Designing an antibody Fv against a Halomonas antitoxin

The surface this antibody covers is built from two helical stretches of the target and the loops that follow them, a patch where acidic and basic side chains lie among hydrophobic ones. The target is a putative toxin-antitoxin system antitoxin component of the TIGR02293 family from Halomonas, and the sequence may be a single domain of it.

Target sequence: MSHNTHDRILAVVNLAADVFEDREVAISWMNRPNAALEGHTPSALCDTELGERQVRQVLHALEWGGVV

Starting Fv: VH: QVQLVESGGVVVQPGGSLRLSCAASGFTFSSHAMHWVRQAPGKGLEWVSLINASSSEIHYSDSVKGRFTISRDNSKNSLYLQMNSLRTEDTALYYCAKLPRVLNEERPEDAWGQGTLVTVSS VL: QSVLTQPPSASGTPGQRVTISCSGSSANIGSNGVNWYQHLPGTAPKLLIYSNNKRPSGVPDRFSGSKSGTSASLAISGLQSEDEADYYCAAWDGIPIMVFGGGTKLTVL

A model of the two together, with the target as the first chain:
């Protein structure tokens, strides 16, 4: 895992922990395939800046929109 | 009972600055994201900005990004909006709001203040 | 120009059903839940519908919402004179910013 990928995953886990209000749930979510992400896991998408943005967008949609 | 009370709206000149405040009570302010929403005269609602409970997530509409700064003081149950480089199109009634957060809430609710009027005119 | 498109006005008579449409894009309504707000002039806005079709506490079931693709609709059945107000649809985009419709002025005849 590259240094940049590690930093992206950590930042997104921190956001997910804030969104779910539970760090354990956030870590679990990061490692599950996600239909809103075309079946990719959120952690796997964090290899790229674009993938990280996609994961962040799903988290914000869950928090405020309630349907993803 | 949830209350949100905005203050600081006055008449200012274009290019000027103004800071709005919102005093919150009746809920655990430090646990909730807060928003600013405005309504220009004769126009619809426009979302302005949000700040989450810890201030780790801050977002702005494109119309104010770079000119406005949202902040909060959880020890004072207060939300702020620093408005710089004001333009005539920023003239509006500014609401402080707790918008519905749907995740992990069984029955999300909103709360709004009555608004504070900002008039930007020469 | 608002990001979400609503008719500027709607009308009905007491007891009738009125619908208000809201058109957006895949970036907002297509990907996120839709909220509806009632706004009586001189008061704060009030949430009527969240997550497309859910009502908060105290909102009567004659208010209902729906979404199909990139469009949403608010329906008001059993129209009453106190329903005369401005109605706004809103949706988050994924960034997150909230976008509102331009509002619909409902007149009860």
């Amino acid at each position: 895992m590259s240094h940049n990928t590690h930093d992206r995953i950590l930042a997104v886990v921190n956001l997910a922990a804030d969104v779910f209000e539970d760090r354990e749930v956030a870590i679990s979510w990061m490692n599950r395939p996600n239909a809103a992400l075309e079946g990719h896991t959120p952690s796997a998408l964090c290899d790229t800046e674009l993938g990280e943005r996609q994961v962040r967008q799903v988290l914000h949609a869950l928090e405020w929109g309630g349907v993803v | 009972q949830v209350q949100l009370v905005e203050s600081g709206g006055v008449v200012v000149q274009p290019g000027g600055s103004l800071r709005l405040s919102c005093a919150a009570s009746g809920f655990t302010f430090s646990s909730h994201a807060m928003h600013w929403v405005r309504q220009a005269p004769g126009k619809g609602l426009e979302w302005v900005s949000l700040i989450n409970a810890s201030s780790s997530e801050i977002h702005y509409s494109d119309s104010v990004k770079g000119r406005f700064t949202i902040s909060r003081d959880n020890s004072k149950n207060s939300l702020y909006l620093q408005m710089n480089s004001l333009r005539t199109e920023d003239t509006a009634l500014y609401y402080c709001a707790k918008l519905p957060r749907v995740l992990n809430e069984e029955r999300p609710e909103d709360a709004w203040g009555q608004g504070t009027l900002v008039t930007v005119s020469s | 120009q608002s990001v979400l498109t609503q008719p500027p006005s709607a009308s009905g008579t007491p007891g009738q059903r009125v619908t208000i449409s809201c058109s957006g894009s895949s970036a907002n309504i297509g990907s996120n839940g839709v909220n509806w707000y009632q706004h009586l002039p001189g008061t704060a806005p009030k949430l009527l519908i969240y997550s497309n079709n859910k009502r908060p506490s105290g909102v009567p079931d004659r208010f209902s919402g729906s979404k199909s693709g990139t469009s949403a609709s608010l329906a008001i059945s059993g129209l009453q004179s106190e329903d005369e107000a401005d109605y706004y649809c809103a949706a988050w985009d994924g960034i997150p910013i909230m976008v509102f419709g331009g509002g619909t002025k409902l007149t009860v005849l």

Every structure and binding effect described here is predicted by computation, not measured. Residues are numbered sequentially along each chain, without an antibody numbering scheme. Each design is made from the current lead and compared with it, beginning with the starting Fv.

Problem: What does heavy-chain S31H, in CDR-H1, do to predicted binding?

Solution: The calculation is indifferent to it, and the current lead stays. Ser31 has no lasting contact with the target, and histidine only grazes target Glu21. The position seems too peripheral for the larger ring to add much.

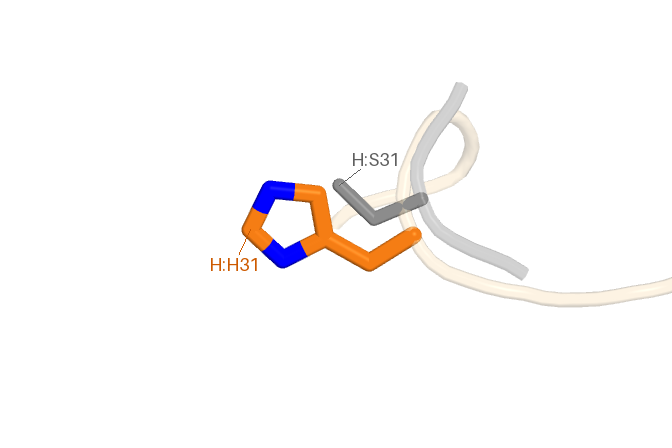
Heavy-chain S31H, with the old side chain gray and the new one orange; target residues, blue in these close-ups, are too distant to appear here. Each close-up shows one of several predicted models, with close polar atoms joined by dashes; some don't hold up in repeat predictions, and the text doesn't count them.

Problem: How does heavy-chain N104S, in CDR-H3, compare?

Solution: It is disfavored by the calculation and set aside. Asn104 hydrogen-bonds to the backbone of target Phe20, whereas the serine design cannot be placed reliably on the target. Serine is also polar, but may be too short to reach that backbone.

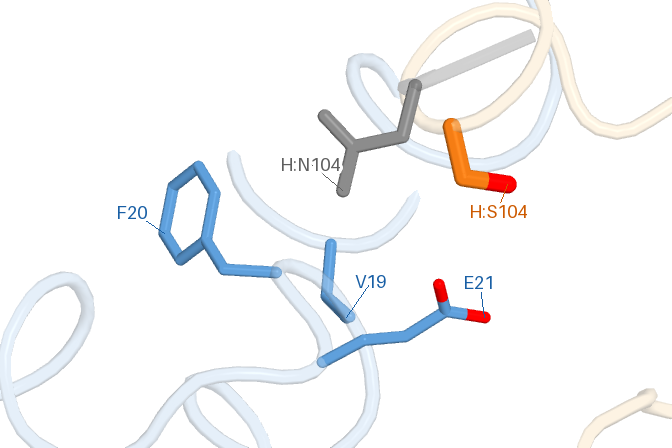
Heavy-chain N104S beside target Val19, Phe20 and Glu21.

Problem: What follows from combining heavy-chain H59T with light-chain W92Y and P96L?

Solution: This design is expected to be a weaker binder. In the current lead, light-chain Trp92 rests against target Trp64, light-chain Pro96 lies against target His60, and heavy-chain His59 brushes that same histidine. The new complex is too uncertain to interpret. A smaller aromatic ring or the loss of a rigid proline could loosen the fit of CDR-L3, but the three effects cannot be separated.

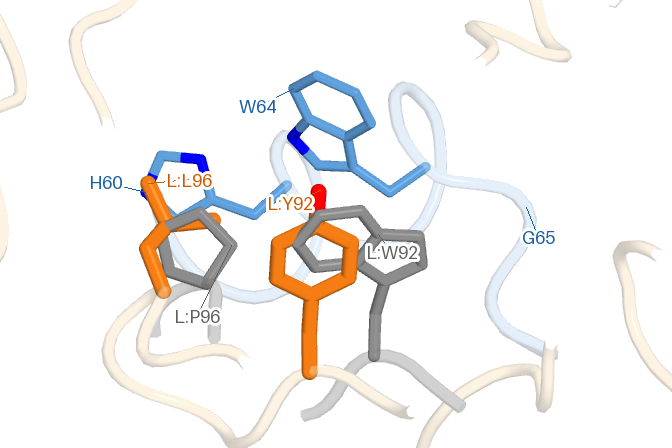
Light-chain W92Y and P96L with target His60, Trp64 and Gly65.

Problem: How do heavy-chain S55G and E57Y fare together with light-chain W92R?

Solution: The calculation disfavors the set. Heavy-chain Ser55 has no stable contact, but Glu57 lies against target Leu15 and forms a salt bridge with target Arg56. Tyrosine lacks the charge for that bridge, while arginine at light-chain 92 replaces an aromatic partner of target Trp64. Either could matter, and no dependable binding geometry emerges to tell them apart.

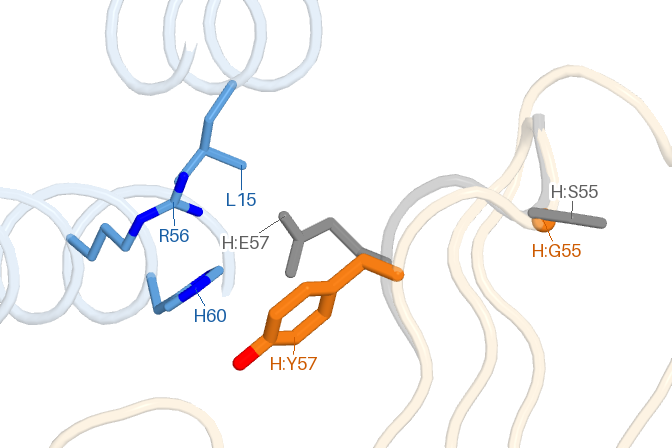
Heavy-chain E57Y and S55G, overlaid on the earlier design's pose, with target Leu15, Arg56 and His60.

Problem: What is the effect of light-chain G33L, in CDR-L1?

Solution: Weaker binding is expected, so the current lead stands. Gly33 sits in light contact with target Gly65 and Val67, and with leucine the position of the antibody becomes uncertain. A bulky side chain may keep this loop from approaching the target's tail.

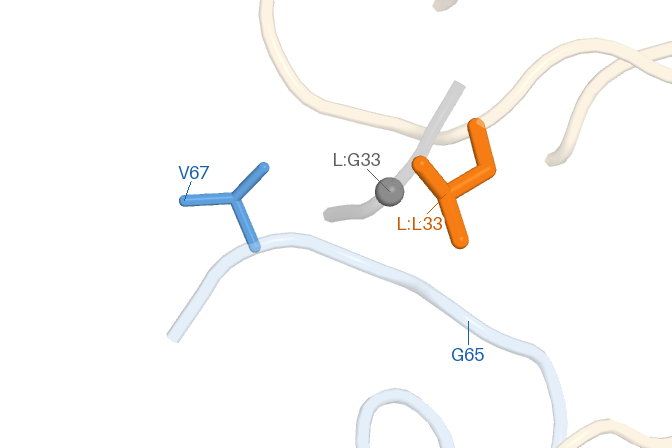
Light-chain G33L near target Gly65 and Val67.

Problem: Where does heavy-chain N52H, in CDR-H2, leave the design?

Solution: It is expected to be a much stronger binder and becomes the current lead. Asn52 only skims target Asp18. Histidine fits against target Leu15 and Asp18 and hydrogen-bonds to target Glu63, so its flat, polar ring appears to bridge the two helices.

Its neighbors engage as well: heavy-chain Ser54 hydrogen-bonds to Asp18 through both backbone and side chain, and Ser56 settles against target Asn14. These gains seem to outweigh the lost contact of heavy-chain Val102 with target Gly66 and the lost hydrogen bond from light-chain Ser51 to the target's Gly65 backbone.

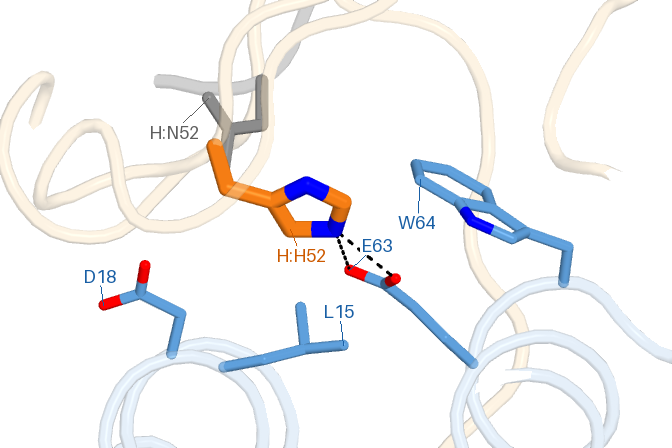
Heavy-chain N52H among target Leu15, Asp18, Glu63 and Trp64.

Problem: With His52 in place, what comes of heavy-chain S31T and S54N?

Solution: The pair is strongly disfavored by the calculation. Threonine grazes target Glu21 just as serine does, and Asn54 keeps the hydrogen bonds to target Asp18, so the local contacts do not explain the result. The visible losses are in the light chain, where Ser31, Asn32 and Gly33 let go of target Val67, Gly66 and Gly65, respectively.

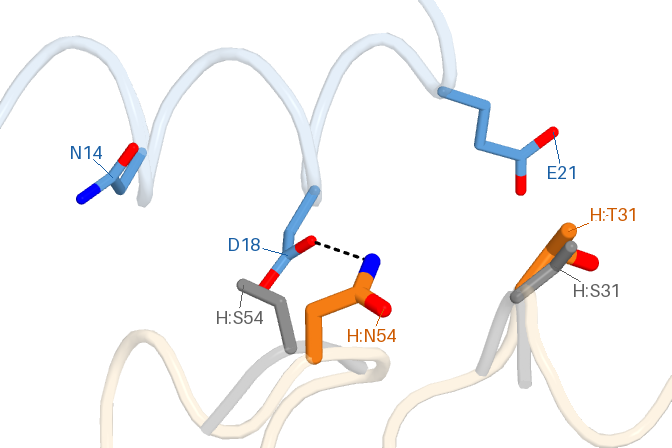
Heavy-chain S54N and S31T with target Asn14, Asp18 and Glu21.

Problem: How does the design respond to heavy-chain E57Q alone?

Solution: A far weaker binder is expected. Glu57 lies against target Leu15 and His60, hydrogen-bonds to His60 and pairs with target Arg56. Glutamine has almost the same shape but no charge, and the calculation no longer settles on a trustworthy complex. This single substitution suggests that the negative charge itself matters.

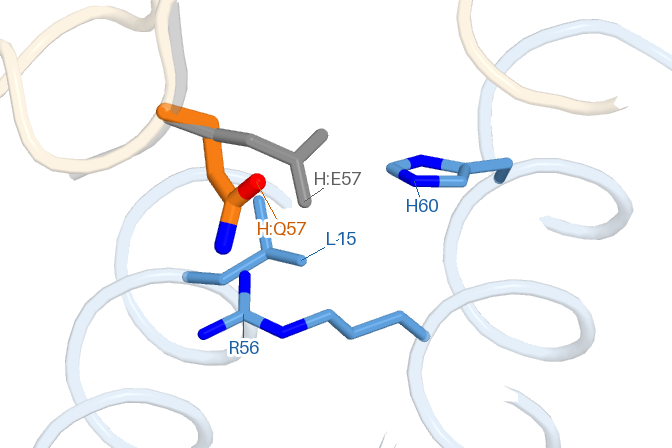
Heavy-chain E57Q, superimposed on the earlier design's pose, with target Leu15, Arg56 and His60.

Problem: What happens with two glycines, heavy-chain A53G and light-chain P96G?

Solution: The design is disfavored by the calculation. Ala53 nestles against target Asp18 and Pro96 against target His60, and both contacts fade with glycine. Heavy-chain Arg101 gains contact with target Glu21 but loses its salt bridge to Glu63, and light-chain Asn32 leaves target Gly66. Less contact surface and more flexible loops are plausible causes, though neither substitution is tested alone.

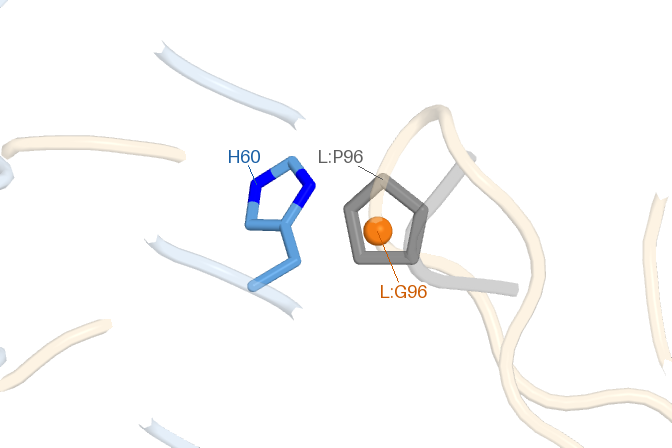
Light-chain P96G next to target His60.

Problem: What do heavy-chain L103A and light-chain G33R do together?

Solution: They are expected to weaken binding greatly. Leu103 covers target Val19 and Phe20 and makes a backbone hydrogen bond with target Glu63, while alanine retains only Val19. Arg33 leans on target Gly65 but lacks glycine's backbone hydrogen bond to it.

Heavy-chain His32 picks up target Glu21, yet heavy-chain Ala33, His52 and Ser56 lose contact with target Trp64, Leu15 and Asn14, respectively. Heavy-chain Glu57 also ends up near the like-charged target Glu63. An underfilled hydrophobic patch and a crowded light-chain loop may both contribute.

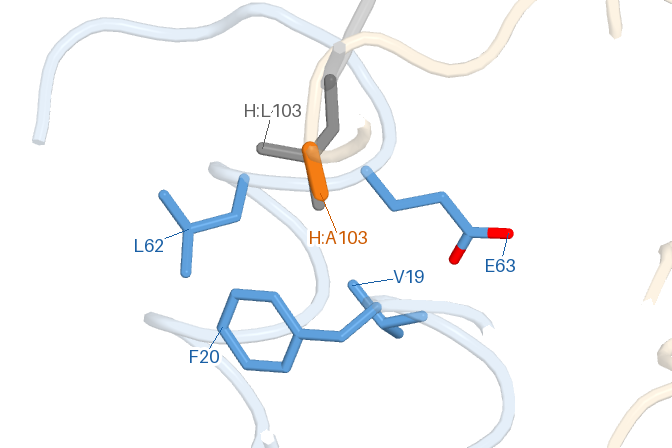
Heavy-chain L103A with target Val19, Phe20, Leu62 and Glu63.

Problem: How does the heavy-chain trio H52N, V102A and L103Y compare?

Solution: The calculation disfavors it heavily and yields no reliable arrangement of the complex. The design reverses the histidine substitution, which probably explains part of the drop. It also trims Val102, which lies against target Trp64 and Gly65, and puts a larger, more polar residue in Leu103's place against target Val19 and Phe20. Their separate costs are unknown.

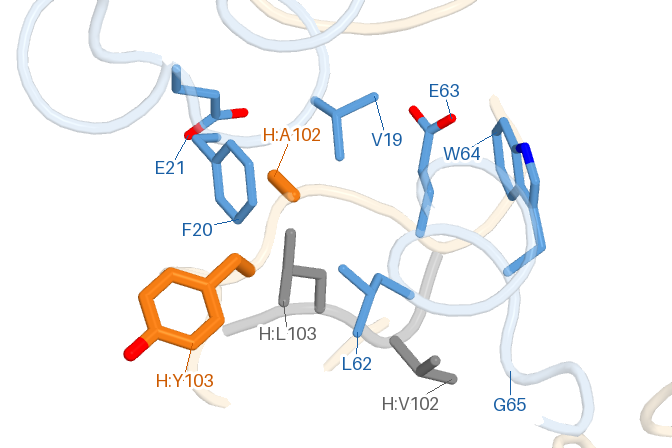
Heavy-chain L103Y and V102A, placed on the earlier design's pose, with target Val19, Phe20, Glu21 and Leu62 through Gly65.

Problem: What does a lysine bring in heavy-chain S56K?

Solution: This design is expected to be a much weaker binder. Ser56 tucks against target Asn14 and Leu15 and hydrogen-bonds to target Asp18. Lysine forms no salt bridge with that aspartate and merely brushes Asn14. Heavy-chain His52 loses target Leu15, Glu57 loses its hydrogen bond to target His60, and light-chain Asn32 loses target Gly66. The site appears to suit a short hydroxyl side chain better than a long, charged one.

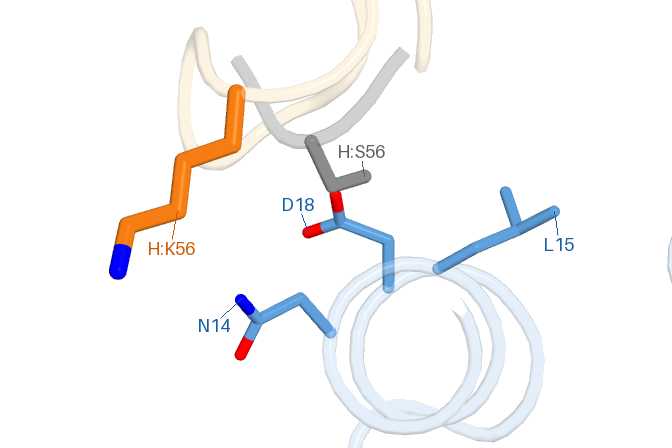
Heavy-chain S56K beside target Asn14, Leu15 and Asp18.

Problem: What is the result of heavy-chain S31F, S56A and R101L?

Solution: The combination is sharply disfavored by the calculation. Phe31 still only skims target Glu21, and Ala56 lacks the hydroxyl that bonds to target Asp18. Arg101 forms a salt bridge with target Glu63, hydrogen-bonds to the Val19 backbone and lies against Trp64. Leucine keeps only a contact with Glu63, adding a backbone hydrogen bond to Glu21.

The antibody shifts, pulling heavy-chain Ala33 off target Trp64, and His52 and Glu57 off target Leu15. The missing polar anchors at 56 and 101 are likely contributors.

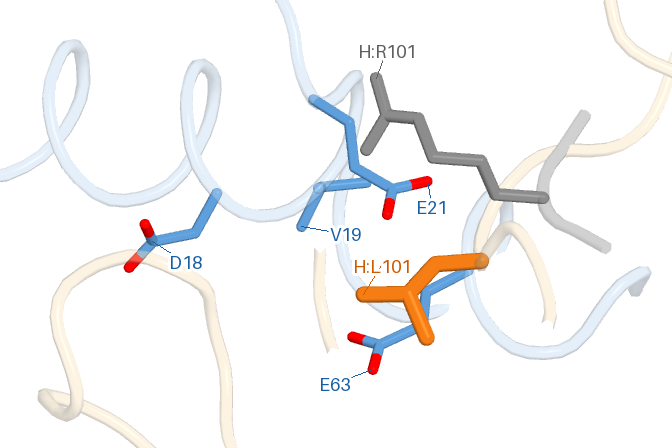
Heavy-chain R101L, with the old binder overlaid on the new pose, near target Asp18, Val19, Glu21 and Glu63.

Problem: How does heavy-chain E57Q behave alongside heavy-chain L99D and light-chain S31G?

Solution: Far weaker binding is expected, and the placement on the target is unresolved. In the current lead, heavy-chain Leu99 grazes target Trp64 and light-chain Ser31 makes a backbone hydrogen bond with target Val67. Since E57Q, which removes the charge facing target Arg56, is very costly alone, this design says little about the other two substitutions.

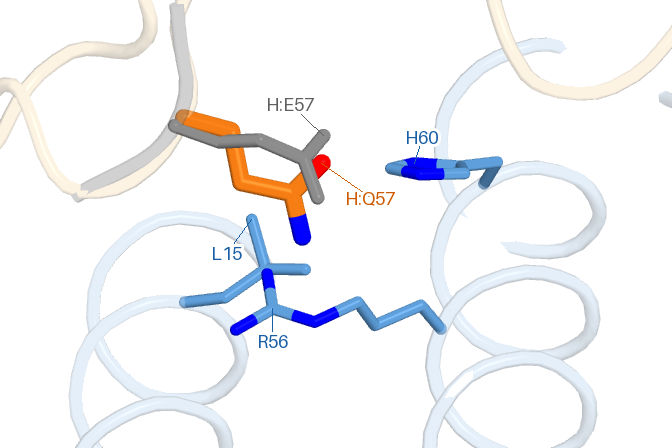
Heavy-chain E57Q, mapped onto the earlier design's pose, with target Leu15, Arg56 and His60.

Problem: What do heavy-chain P100A and L103I do in CDR-H3?

Solution: The pair is favored by the calculation, and this design becomes the current lead. Alanine, like proline, only brushes target Trp64. Ile103 gives up leucine's backbone hydrogen bond with target Glu63, but keeps Val19 and Phe20 and extends its packing to Leu62 and Glu63. Heavy-chain Asn104 regains its hydrogen bond to the Phe20 backbone. Isoleucine's branching may fit the patch better, though removing proline could also help the loop settle.

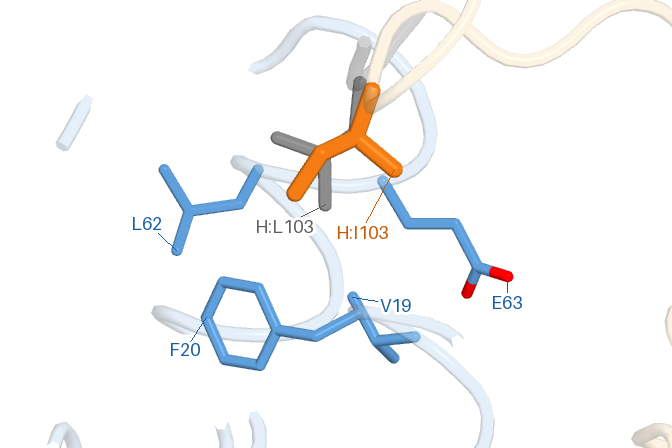
Heavy-chain L103I with target Val19, Phe20, Leu62 and Glu63.

Problem: What comes of adding heavy-chain A33P with light-chain S51V and I95G?

Solution: The design is expected to be a stronger binder and takes over as the current lead. Pro33 keeps alanine's contact with target Trp64, Val51 meets target Gly65 where serine has no lasting contact, and Gly95 skims target His60 as isoleucine does. Heavy-chain His52 now also presses against target Glu63. Heavy-chain Asn104 reaches target Glu21 and hydrogen-bonds to the Val19 backbone, while Arg101 loses its bond there. Closer packing may explain the gain, but no single substitution can be credited.

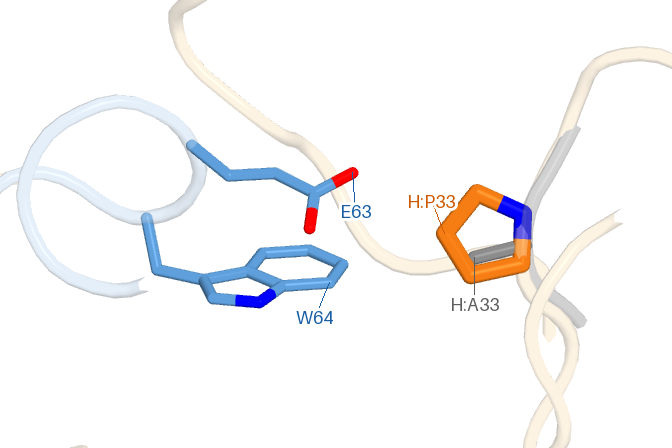
Heavy-chain A33P near target Glu63 and Trp64.

This last design is the best overall. It carries heavy-chain A33P, N52H, P100A and L103I with light-chain S51V and I95G. Its interface is predicted with confidence, and it is expected to be a much stronger binder than the starting Fv.

Final Fv: VH: QVQLVESGGVVVQPGGSLRLSCAASGFTFSSHPMHWVRQAPGKGLEWVSLIHASSSEIHYSDSVKGRFTISRDNSKNSLYLQMNSLRTEDTALYYCAKLARVINEERPEDAWGQGTLVTVSS VL: QSVLTQPPSASGTPGQRVTISCSGSSANIGSNGVNWYQHLPGTAPKLLIYVNNKRPSGVPDRFSGSKSGTSASLAISGLQSEDEADYYCAAWDGGPIMVFGGGTKLTVL

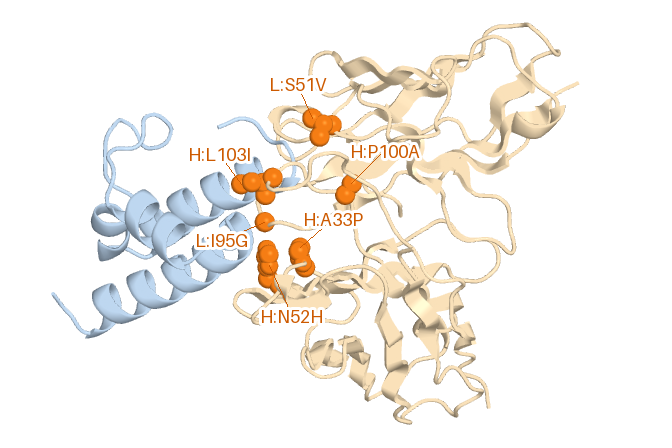
The whole final complex, with the target pale blue, the binder pale orange and side chains that differ from the start as orange spheres.

For this target, the predictions favor a CDR-H2 with histidine at heavy-chain 52 between target Leu15, Asp18 and Glu63, small hydroxyl side chains at 54 and 56 facing Asp18, and a negative charge at 57 facing Arg56 and His60. Single substitutions support positions 52, 56 and 57 most directly.

In CDR-H3, they favor arginine at 101 for target Glu21 and Glu63, a branched hydrophobic residue at 103 for Val19, Phe20 and Leu62, and asparagine at 104 for the exposed backbone. Target Trp64 is enclosed by heavy-chain Pro33, His35, Arg101 and Val102 and light-chain Trp92 and Pro96. The target's tail is met by backbone hydrogen bonds from light-chain Ser31 and Gly33 and by the side chain of Val51.

The predictions argue against neutralizing heavy-chain 57, placing lysine at 56, shortening 104 to serine or adding bulk at light-chain 33. With less certainty, because the evidence comes from combined substitutions, they also disfavor removing the charge at heavy-chain 101, putting alanine or tyrosine at 103, and replacing light-chain Trp92 or Pro96.